# Mutating a minibinder against a Microcella pyridoxamine 5'-phosphate oxidase domain protein

The target was the pyridoxamine 5'-phosphate oxidase N-terminal domain-containing protein from Microcella.

Target sequence: MTDAASFLSLADEQYVLLTTTRRSGVDVATPVWVGRDGDALIVTTAASAGKTKRIRHTPRVTLQACDRVGAPTPGAPVVEGRAIVDESAEARERLDRAYREKYGAAYAAIRALQKVRGRSAGSSVVLRITQG

Starting binder sequence: MLEEFSEEDREVLKELKPIFKEFKKNPKAFEDFIFSKEFQELIPDEKARDKLRAMFKEVAKKQDDESLFKLLRYLKKVFKESQ

Co-folded model of the target and the binder:
């Protein structure tokens, strides 16, 4: 059994519970969509989201398989990761391909709504999460 | 008369039509979309979110231009107010 295989298998889950930490040390858990890019898990979120801000100052995160509302999958392990905020066009393109394949029309709809919002060239970012 | 949509709006409408066709065929994809945290991040206001969910459902059911145009108008209003 390898920890790396267990970590990356989270990309097969419909949702993962992503826990980020405030400067105060208080954890905030949010269910998110998740994809894979090589040795990393990838998550898209708003540039202005609380989880984005928290990751910039505290990159240590945890992940756990969960349902749509964030209830952990029974028996699912909590795994540690380290997240960076990746604002590059290349990261966006890779995430777009992975998410269109995985989430289909649901993701396409999200992207269409973002176009309607406009001004939003930098409004979403990629969270790139590696083990550890 | 309906107000004319911009070229950018027309491109979004063209993009949305096949998406709503899929939502009609695939209720799981529709539910994945309207209940996602990604949708909630885009529409943080709960009342606007509930109204948009109903409008998305109507477009998926009716598949007509009128409901889609109403949806796009309201969506633009919501995003303008949140700026």
């Amino acid at each position: 059994m390898t920890d790396a295989a267990s970590f990356l298998s989270l990309a097969d889950e419909q949702y993962v519970l992503l826990t980020t930490t405030r400067r105060s040390g208080v954890d905030v858990a949010t269910p998110v969509w998740v994809g894979r890019d090589g040795d990393a898990l990838i998550v898209t979120t708003a540039a202005s989201a609380g989880k984005t801000k928290r990751i910039r100052h505290t990159p240590r995160v945890t992940l756990q398989a969960c349902d749509r509302v964030g209830a952990p999958t029974p028996g699912a392990p909590v795994v540690e990761g380290r997240a960076i905020v990746d604002e590059s066009a290349e990261a966006r393109e890779r995430l777009d391909r992975a998410y269109r394949e995985k989430y289909g029309a649901a993701y396409a709809a999200i992207r269409a709504l973002q176009k309607v919002r406009g001004r939003s060239a930098g409004s979403s970012v990629v969270l790139r999460i590696t083990q550890g | 008369m309906l107000e004319e949509f911009s070229e950018e709006d027309r491109e979004v409408l063209k993009e949305l039509k096949p998406i709503f066709k899929e939502f009609k065929k695939n209720p799981k994809a529709f539910e994945d979309f309207i209940f996602s945290k990604e949708f909630q991040e885009l529409i943080p206001d709960e009342k606007a979110r509930d109204k948009l969910r109903a409008m998305f459902k109507e477009v998926a059911k009716k598949q007509d231009d009128e409901s889609l145009f109403k949806l796009l108008r309201y969506l633009k209003k919501v995003f303008k107010e949140s700026q």

All structures and binding outcomes here are computational predictions, and none has been measured.

## The target's helical face and the strand at T45

The first step was F33->I, in helix 2 of the binder. The phenylalanine had rested against A106, A109, I110 and L113, a nonpolar helical face of the target. Introducing F33->I lowered the predicted affinity, so the starting design remained the parent. Isoleucine kept the other contacts but fell short of target L113, while binder F23 lost target A106 and binder L75 lost target V116. The shorter, branched side chain probably could not span this face as the ring did.

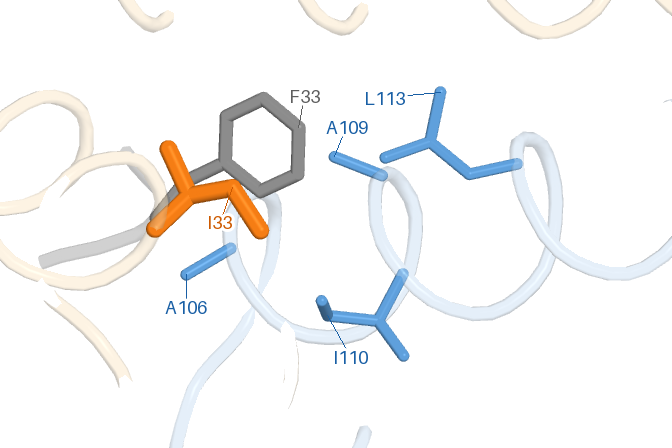
F33->I beside target A106, A109, I110 and L113, with the old side chain in gray, the new one in orange and target residues in blue. Dashes in these pictures mark polar contacts in a single prediction; the text follows the consensus of the predictions, so the two can differ.

Next came E41->L in helix 3, where the glutamate had hydrogen-bonded to target T45 and the backbone of A46 and formed a salt bridge with K51. Versus the parent, this variant was predicted to be about an equally good binder, and it was not kept. Leucine found no lasting partner, and polar links from binder E31 to target R68 and binder D32 to target Y15 also disappeared. These interactions may have earned little more than the cost of taking their polar groups out of water.

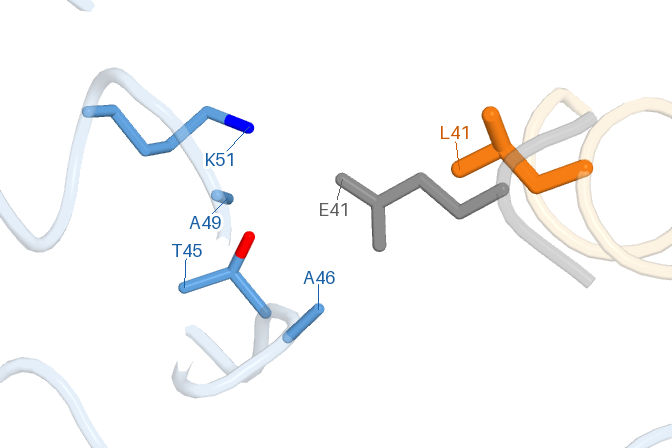
E41->L with target T45, A46, A49 and K51.

The following step paired E41->L with L16->F, at a helix 1 position that touched target A112. The short version for the pair: likely no change in predicted binding, and the parent stayed. Binder F16 still reached only A112, and L41 again had no stable contact. The larger ring apparently found no useful extra surface.

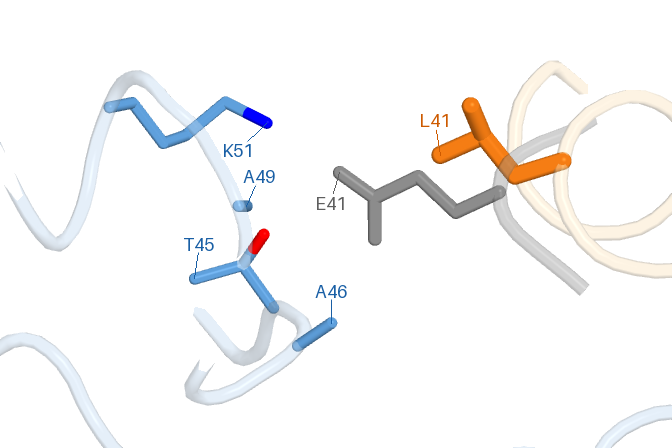
E41->L from the paired mutation, near target T45, A46, A49 and K51.

In helix 5, L75->Q replaced a leucine that lay against target L113 and V116. This mutation reduced the modelled affinity and was dropped. Glutamine held on to L113 but lost V116, and a new contact between binder V12 and target A112 did not make up the difference. A polar amide was probably a poor match for aliphatic side chains that offered it no hydrogen bond.

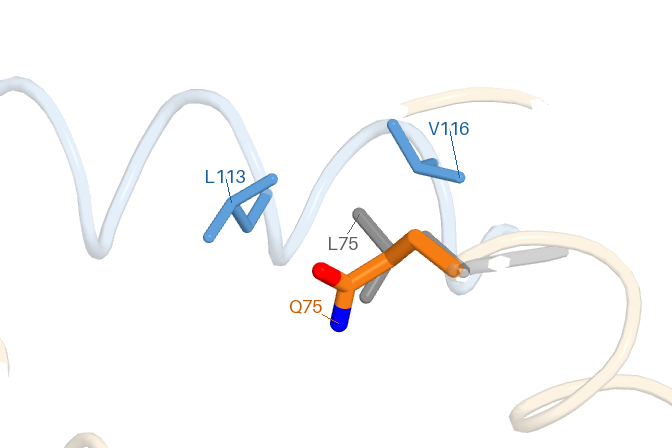
L75->Q next to target L113 and V116.

## Around target Y15, Y103 and R117

D32->L in helix 2 and L42->E in helix 3 were made together. The aspartate had hydrogen-bonded to target Q14 and Y15, and the leucine had packed against target I110, L113 and Q114. Versus the parent, the double mutant was predicted to be the stronger binder, and it became the new parent.

Binder L32 now lay across target Q14, Y15 and Y103. Binder E42 stayed against target Q114, added a hydrogen bond to it and formed a salt bridge with R117. Contacts from binder E31, K37 and F56 to target R68, P31 and L113, respectively, were lost. Leucine plausibly suited the tyrosine rings, and glutamate the polar end of the helical face, but neither mutation was tested alone, so the credit belonged to the pair.

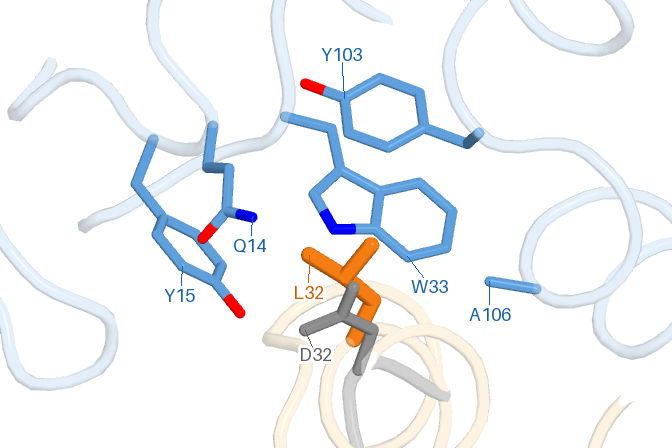
D32->L among target Q14, Y15, W33, Y103 and A106.

A29->Q lengthened a helix 2 residue that had only grazed target A106. In short, binding was expected to be unchanged, and alanine stayed. Glutamine made hydrogen bonds to the target backbone at Y103, A105 and A106. These may simply have replaced bonds that the same groups would otherwise make with water.

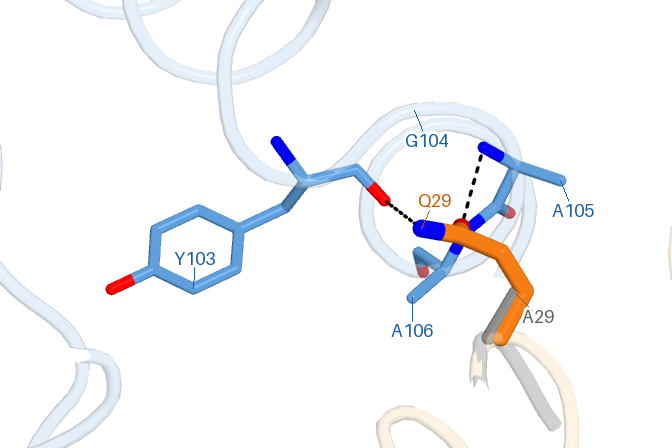
A29->Q alongside target Y103, G104, A105 and A106.

F79->L removed a helix 5 ring that sat on target V116 and R117. Introducing it kept the computed affinity about level, and it was not carried forward. Leucine retained those partners and reached target L113. Binder S82 and Q83 also gained hydrogen bonds to target R117, and binder K37 regained target P31. An aromatic ring seemed unnecessary here when another hydrophobic side chain covered the spot.

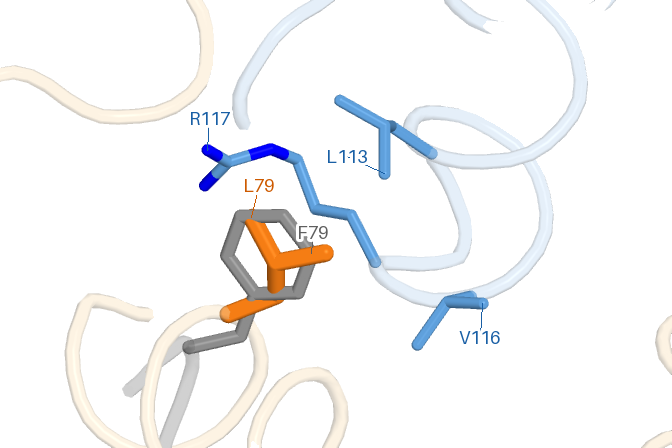
F79->L against target L113, V116 and R117.

## Binder helices 2 and 3

E38->L changed a helix 3 glutamate that lay against target W33 and I110 and hydrogen-bonded to the W33 backbone. Compared with the parent, this variant was modelled as the stronger binder, so L38 joined L32 and E42 in the new parent. Leucine gave up the hydrogen bond, kept the packing and added target T44. Binder K37 and F56 also recovered their contacts with target P31 and L113, respectively. The likely explanation was that a site between tryptophan and isoleucine suited a hydrocarbon better than a partly buried charge.

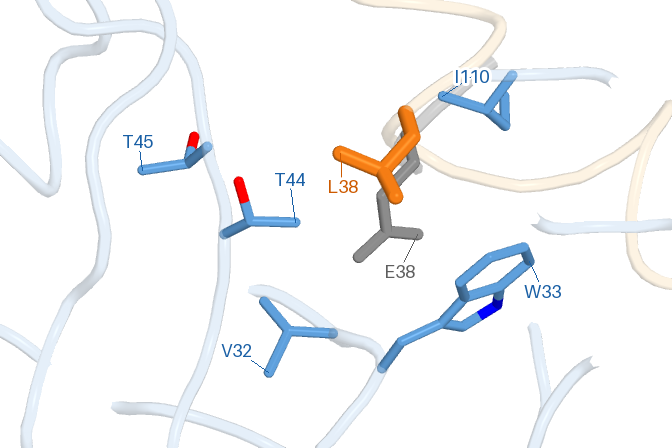
E38->L with target V32, W33, T44, T45 and I110.

A29->Q was then tried on this parent, again replacing the alanine at the edge of target A106. The short version: likely no change in predicted binding, and the mutation was left out. The same hydrogen bonds formed to the backbone of target Y103, A105 and A106, so they appeared to bring no net benefit in either background.

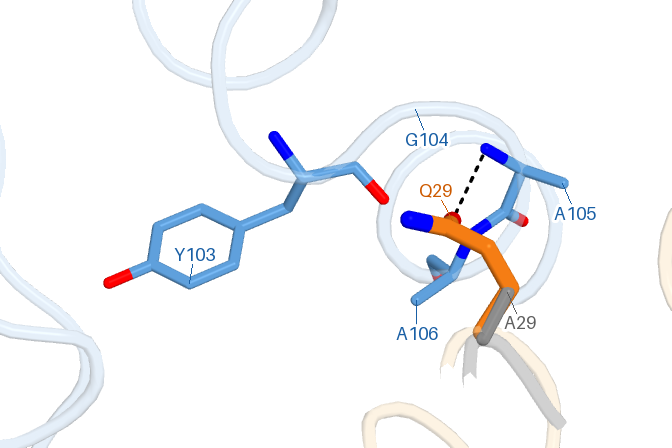
A29->Q near target Y103, G104, A105 and A106.

F39->R put a charged residue in helix 3 where the ring had contacted target L113. Introducing it lowered the predicted affinity sharply, and it was discarded. Arginine left L113 and only brushed target P31 and R68, and the binder's pose shifted. Binder L38 came off target W33, binder K37 came off target P31, and helix 1 rearranged its contacts around target A112, L113 and K115. The phenylalanine probably helped seat the whole binder, a job that a charged side chain could not do against leucine.

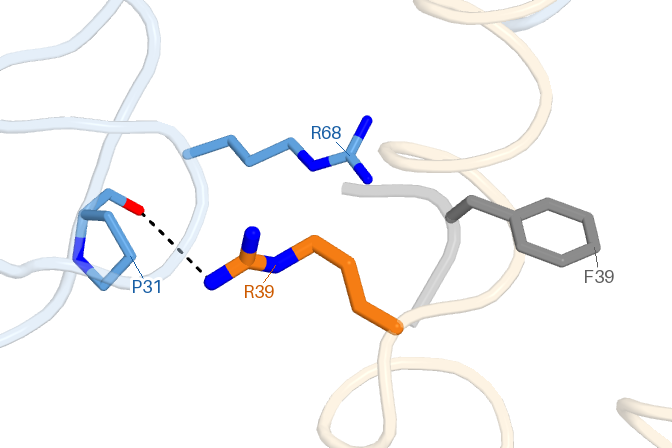
F39->R with target P31 and R68, the old binder being overlaid on the new pose.

## Binder helices 1, 4 and 5

K61->E reversed a charge in helix 4, at a position with no persistent target contact. Versus the parent, it was predicted to bind equally well and was not kept. Glutamate also stayed clear of the target, and the only added contact was between binder V12 and target K115. The site was probably too remote for its charge to matter.

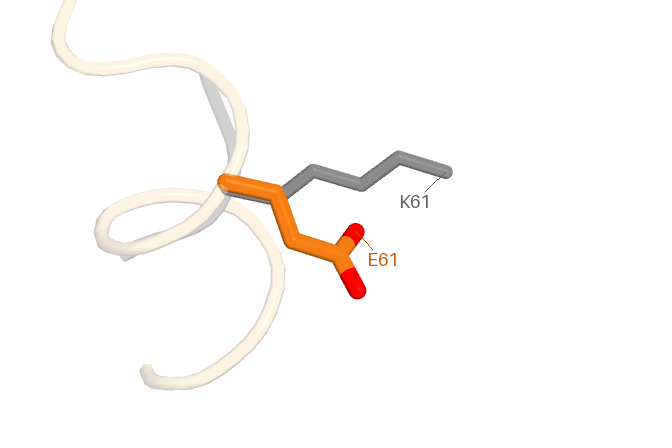
K61->E, with no target residue near enough to be drawn.

F23->V in helix 1 came with L72->I in helix 5. The phenylalanine had covered target A105, A106 and A109, and the leucine had met target V116. In brief, much worse binding was predicted, and neither mutation was retained. Binder V23 scarcely reached target A105, binder I72 scarcely reached target V116, and binder F56 lost target L113. Alanines project so little that covering them may take a large side chain, and isoleucine's branching may have suited position 72 poorly. This step could not separate those effects.

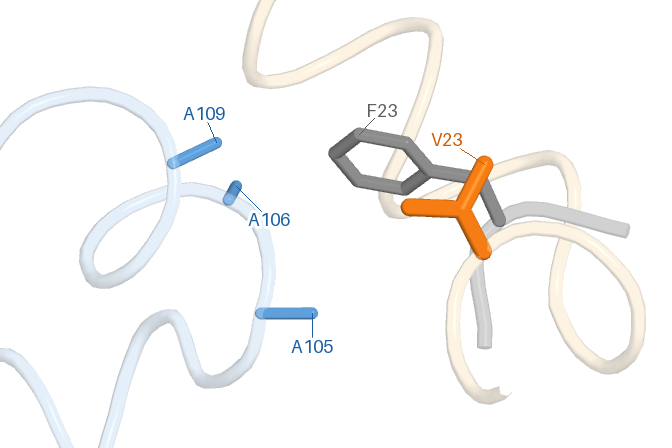
F23->V facing target A105, A106 and A109.

V12->I slightly enlarged a helix 1 residue that touched target V116. Introducing it left the expected affinity about the same, so valine stayed. Isoleucine contacted target K115 as well as V116, but valine had reached K115 in some other models, so the added carbon probably offered little that was new.

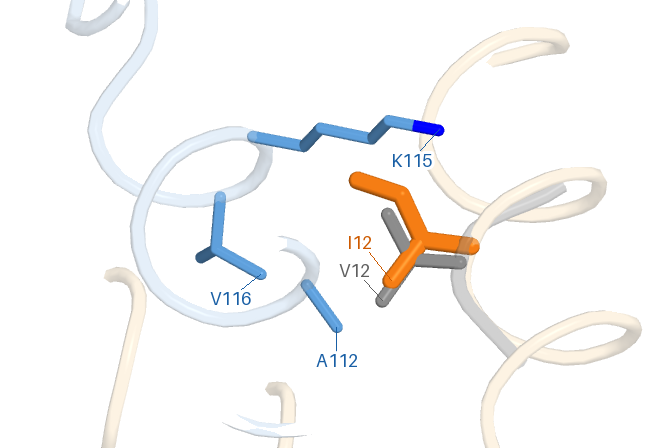
V12->I near target A112, K115 and V116.

L72->F placed a ring where the binder's leucine met target V116. Next to the parent, this variant was computed to be an equally good binder, and it was set aside. Phenylalanine contacted the same valine, and binder V12 picked up target K115. The position seemed to have room for more bulk but nothing further to reach.

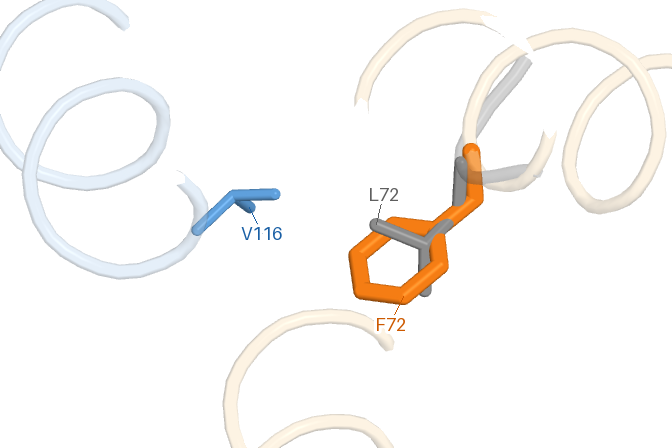
L72->F beside target V116.

## The target's loops and the edges of its helical face

F35->Y added a hydroxyl to the helix 2 ring that leaned on target R68. The short version: likely no change in modelled binding, and the parent stood. Tyrosine lay against R68 too. Either ring can pack against an arginine, and the hydroxyl apparently added nothing useful.

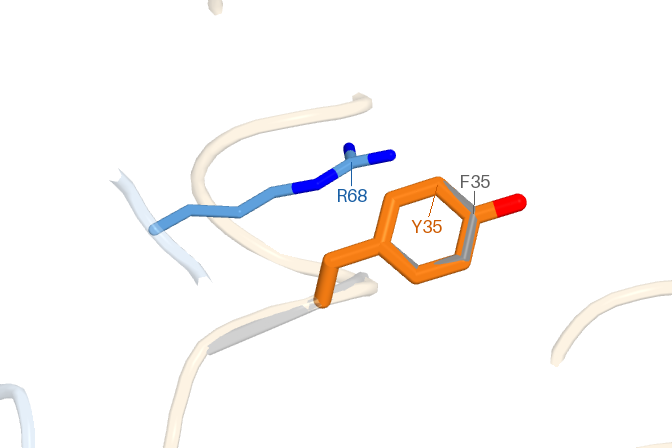
F35->Y beside target R68.

L32->A and E42->P were then combined. The leucine had been resting on target Q14 and Y15, while the glutamate hydrogen-bonded to target Q114 and held R117 through a salt bridge and a backbone hydrogen bond. Introducing the pair greatly lowered the predicted affinity, and it was rejected.

Binder A32 made only glancing contacts, and P42 touched target R117 without any of the polar bonds. Neighbouring binder E41 also let go of target T45 and A46. Alanine was probably too short for its site, while proline, which lacks a backbone NH, may have distorted helix 3. Either mutation or both could have caused the loss.

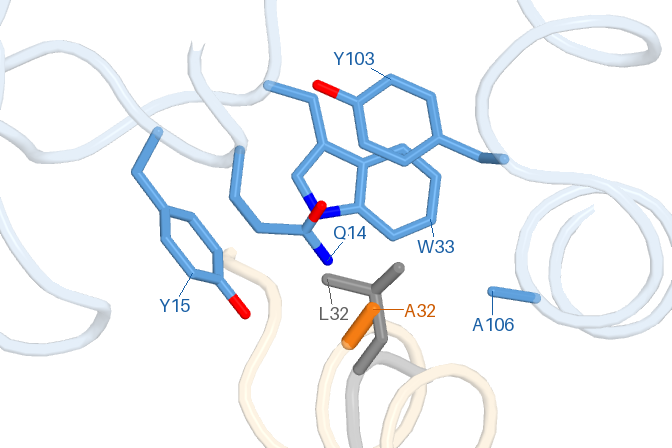
L32->A among target Q14, Y15, W33, Y103 and A106.

I19->W put a much larger side chain in helix 1, where isoleucine had fitted against target A108 and A109. Versus the parent, it was predicted to be the weaker binder and was dropped. Tryptophan sat on target A105 and A108 instead. Binder E42 and I43 gained contact with target L113, and E42 paired with target R119, but binder E15, K37 and F56 lost packing against target K115, P31 and L113, respectively. The indole was probably too bulky to fit without disturbing its surroundings.

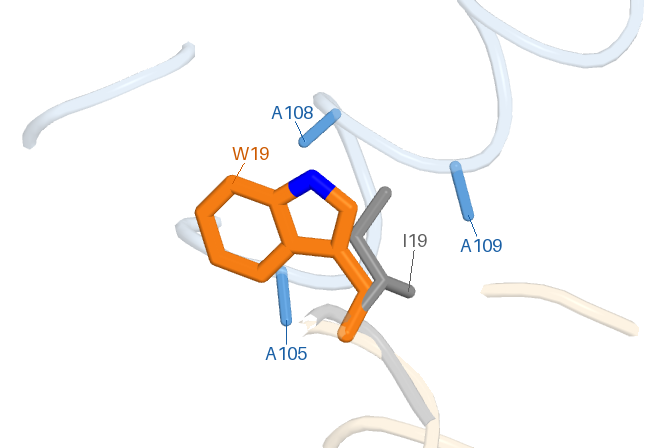
I19->W facing target A105, A108 and A109.

V12->I was also tried with P44->R. The valine had touched target V116, and the proline, in a binder loop, had only skimmed target R117. In short, no change in binding was predicted, and the parent was retained. Binder I12 again added target K115, while R44 found no regular partner. Binder E42 lost its backbone hydrogen bond to target R117, and binder L75 lost target V116. Since V12->I alone had been neutral, P44->R probably mattered little too, though the contacts did not explain why those losses were tolerated.

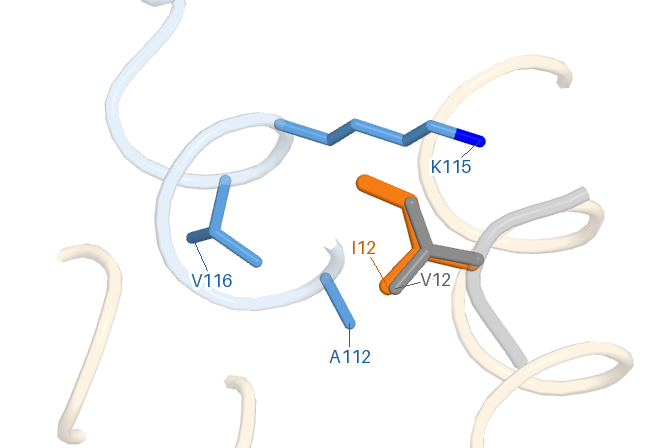
V12->I from the paired mutation, near target A112, K115 and V116.

## The whole interface

The best design carried D32->L, E38->L and L42->E. It was predicted to bind far better than the starting design, and its interface was modelled with confidence.

Final binder sequence: MLEEFSEEDREVLKELKPIFKEFKKNPKAFELFIFSKLFQEEIPDEKARDKLRAMFKEVAKKQDDESLFKLLRYLKKVFKESQ

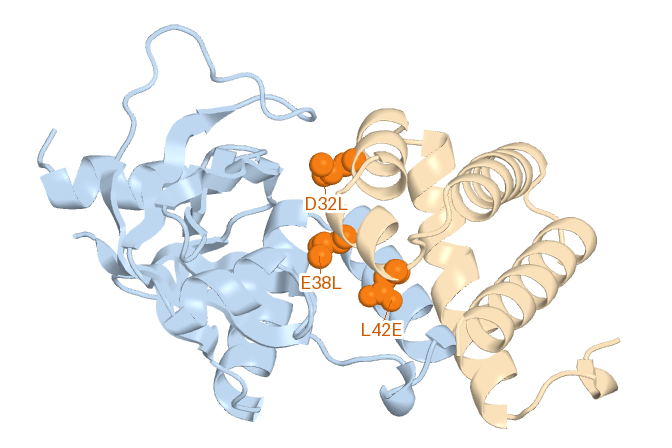
The final complex, with the target in pale blue, the binder in pale orange and the side chains that differ from the start as orange spheres.

The predictions favored close hydrophobic cover of the target's helical face from A105 to V116. On the binder, that meant phenylalanine at 33 and 39, leucine at 75, a medium-sized residue such as isoleucine at 19, and possibly the ring at 23. Positions 16, 72 and 79 accepted leucine or phenylalanine. Beside that face, leucine at binder position 38 was preferred over glutamate against target W33, T44 and I110. Binder L32 near target Y15 and binder E42 near target Q114 and R117 were favored as a pair.

The models argued against putting polar or charged groups at binder positions 39 and 75, shrinking 33 or oversizing 19. They also strongly disfavored F23->V with L72->I, and L32->A with E42->P. Adding hydrogen bonds at binder position 29 or removing them at 41 made little difference to predicted binding, so well-fitted nonpolar packing looked like the first thing to secure against this target.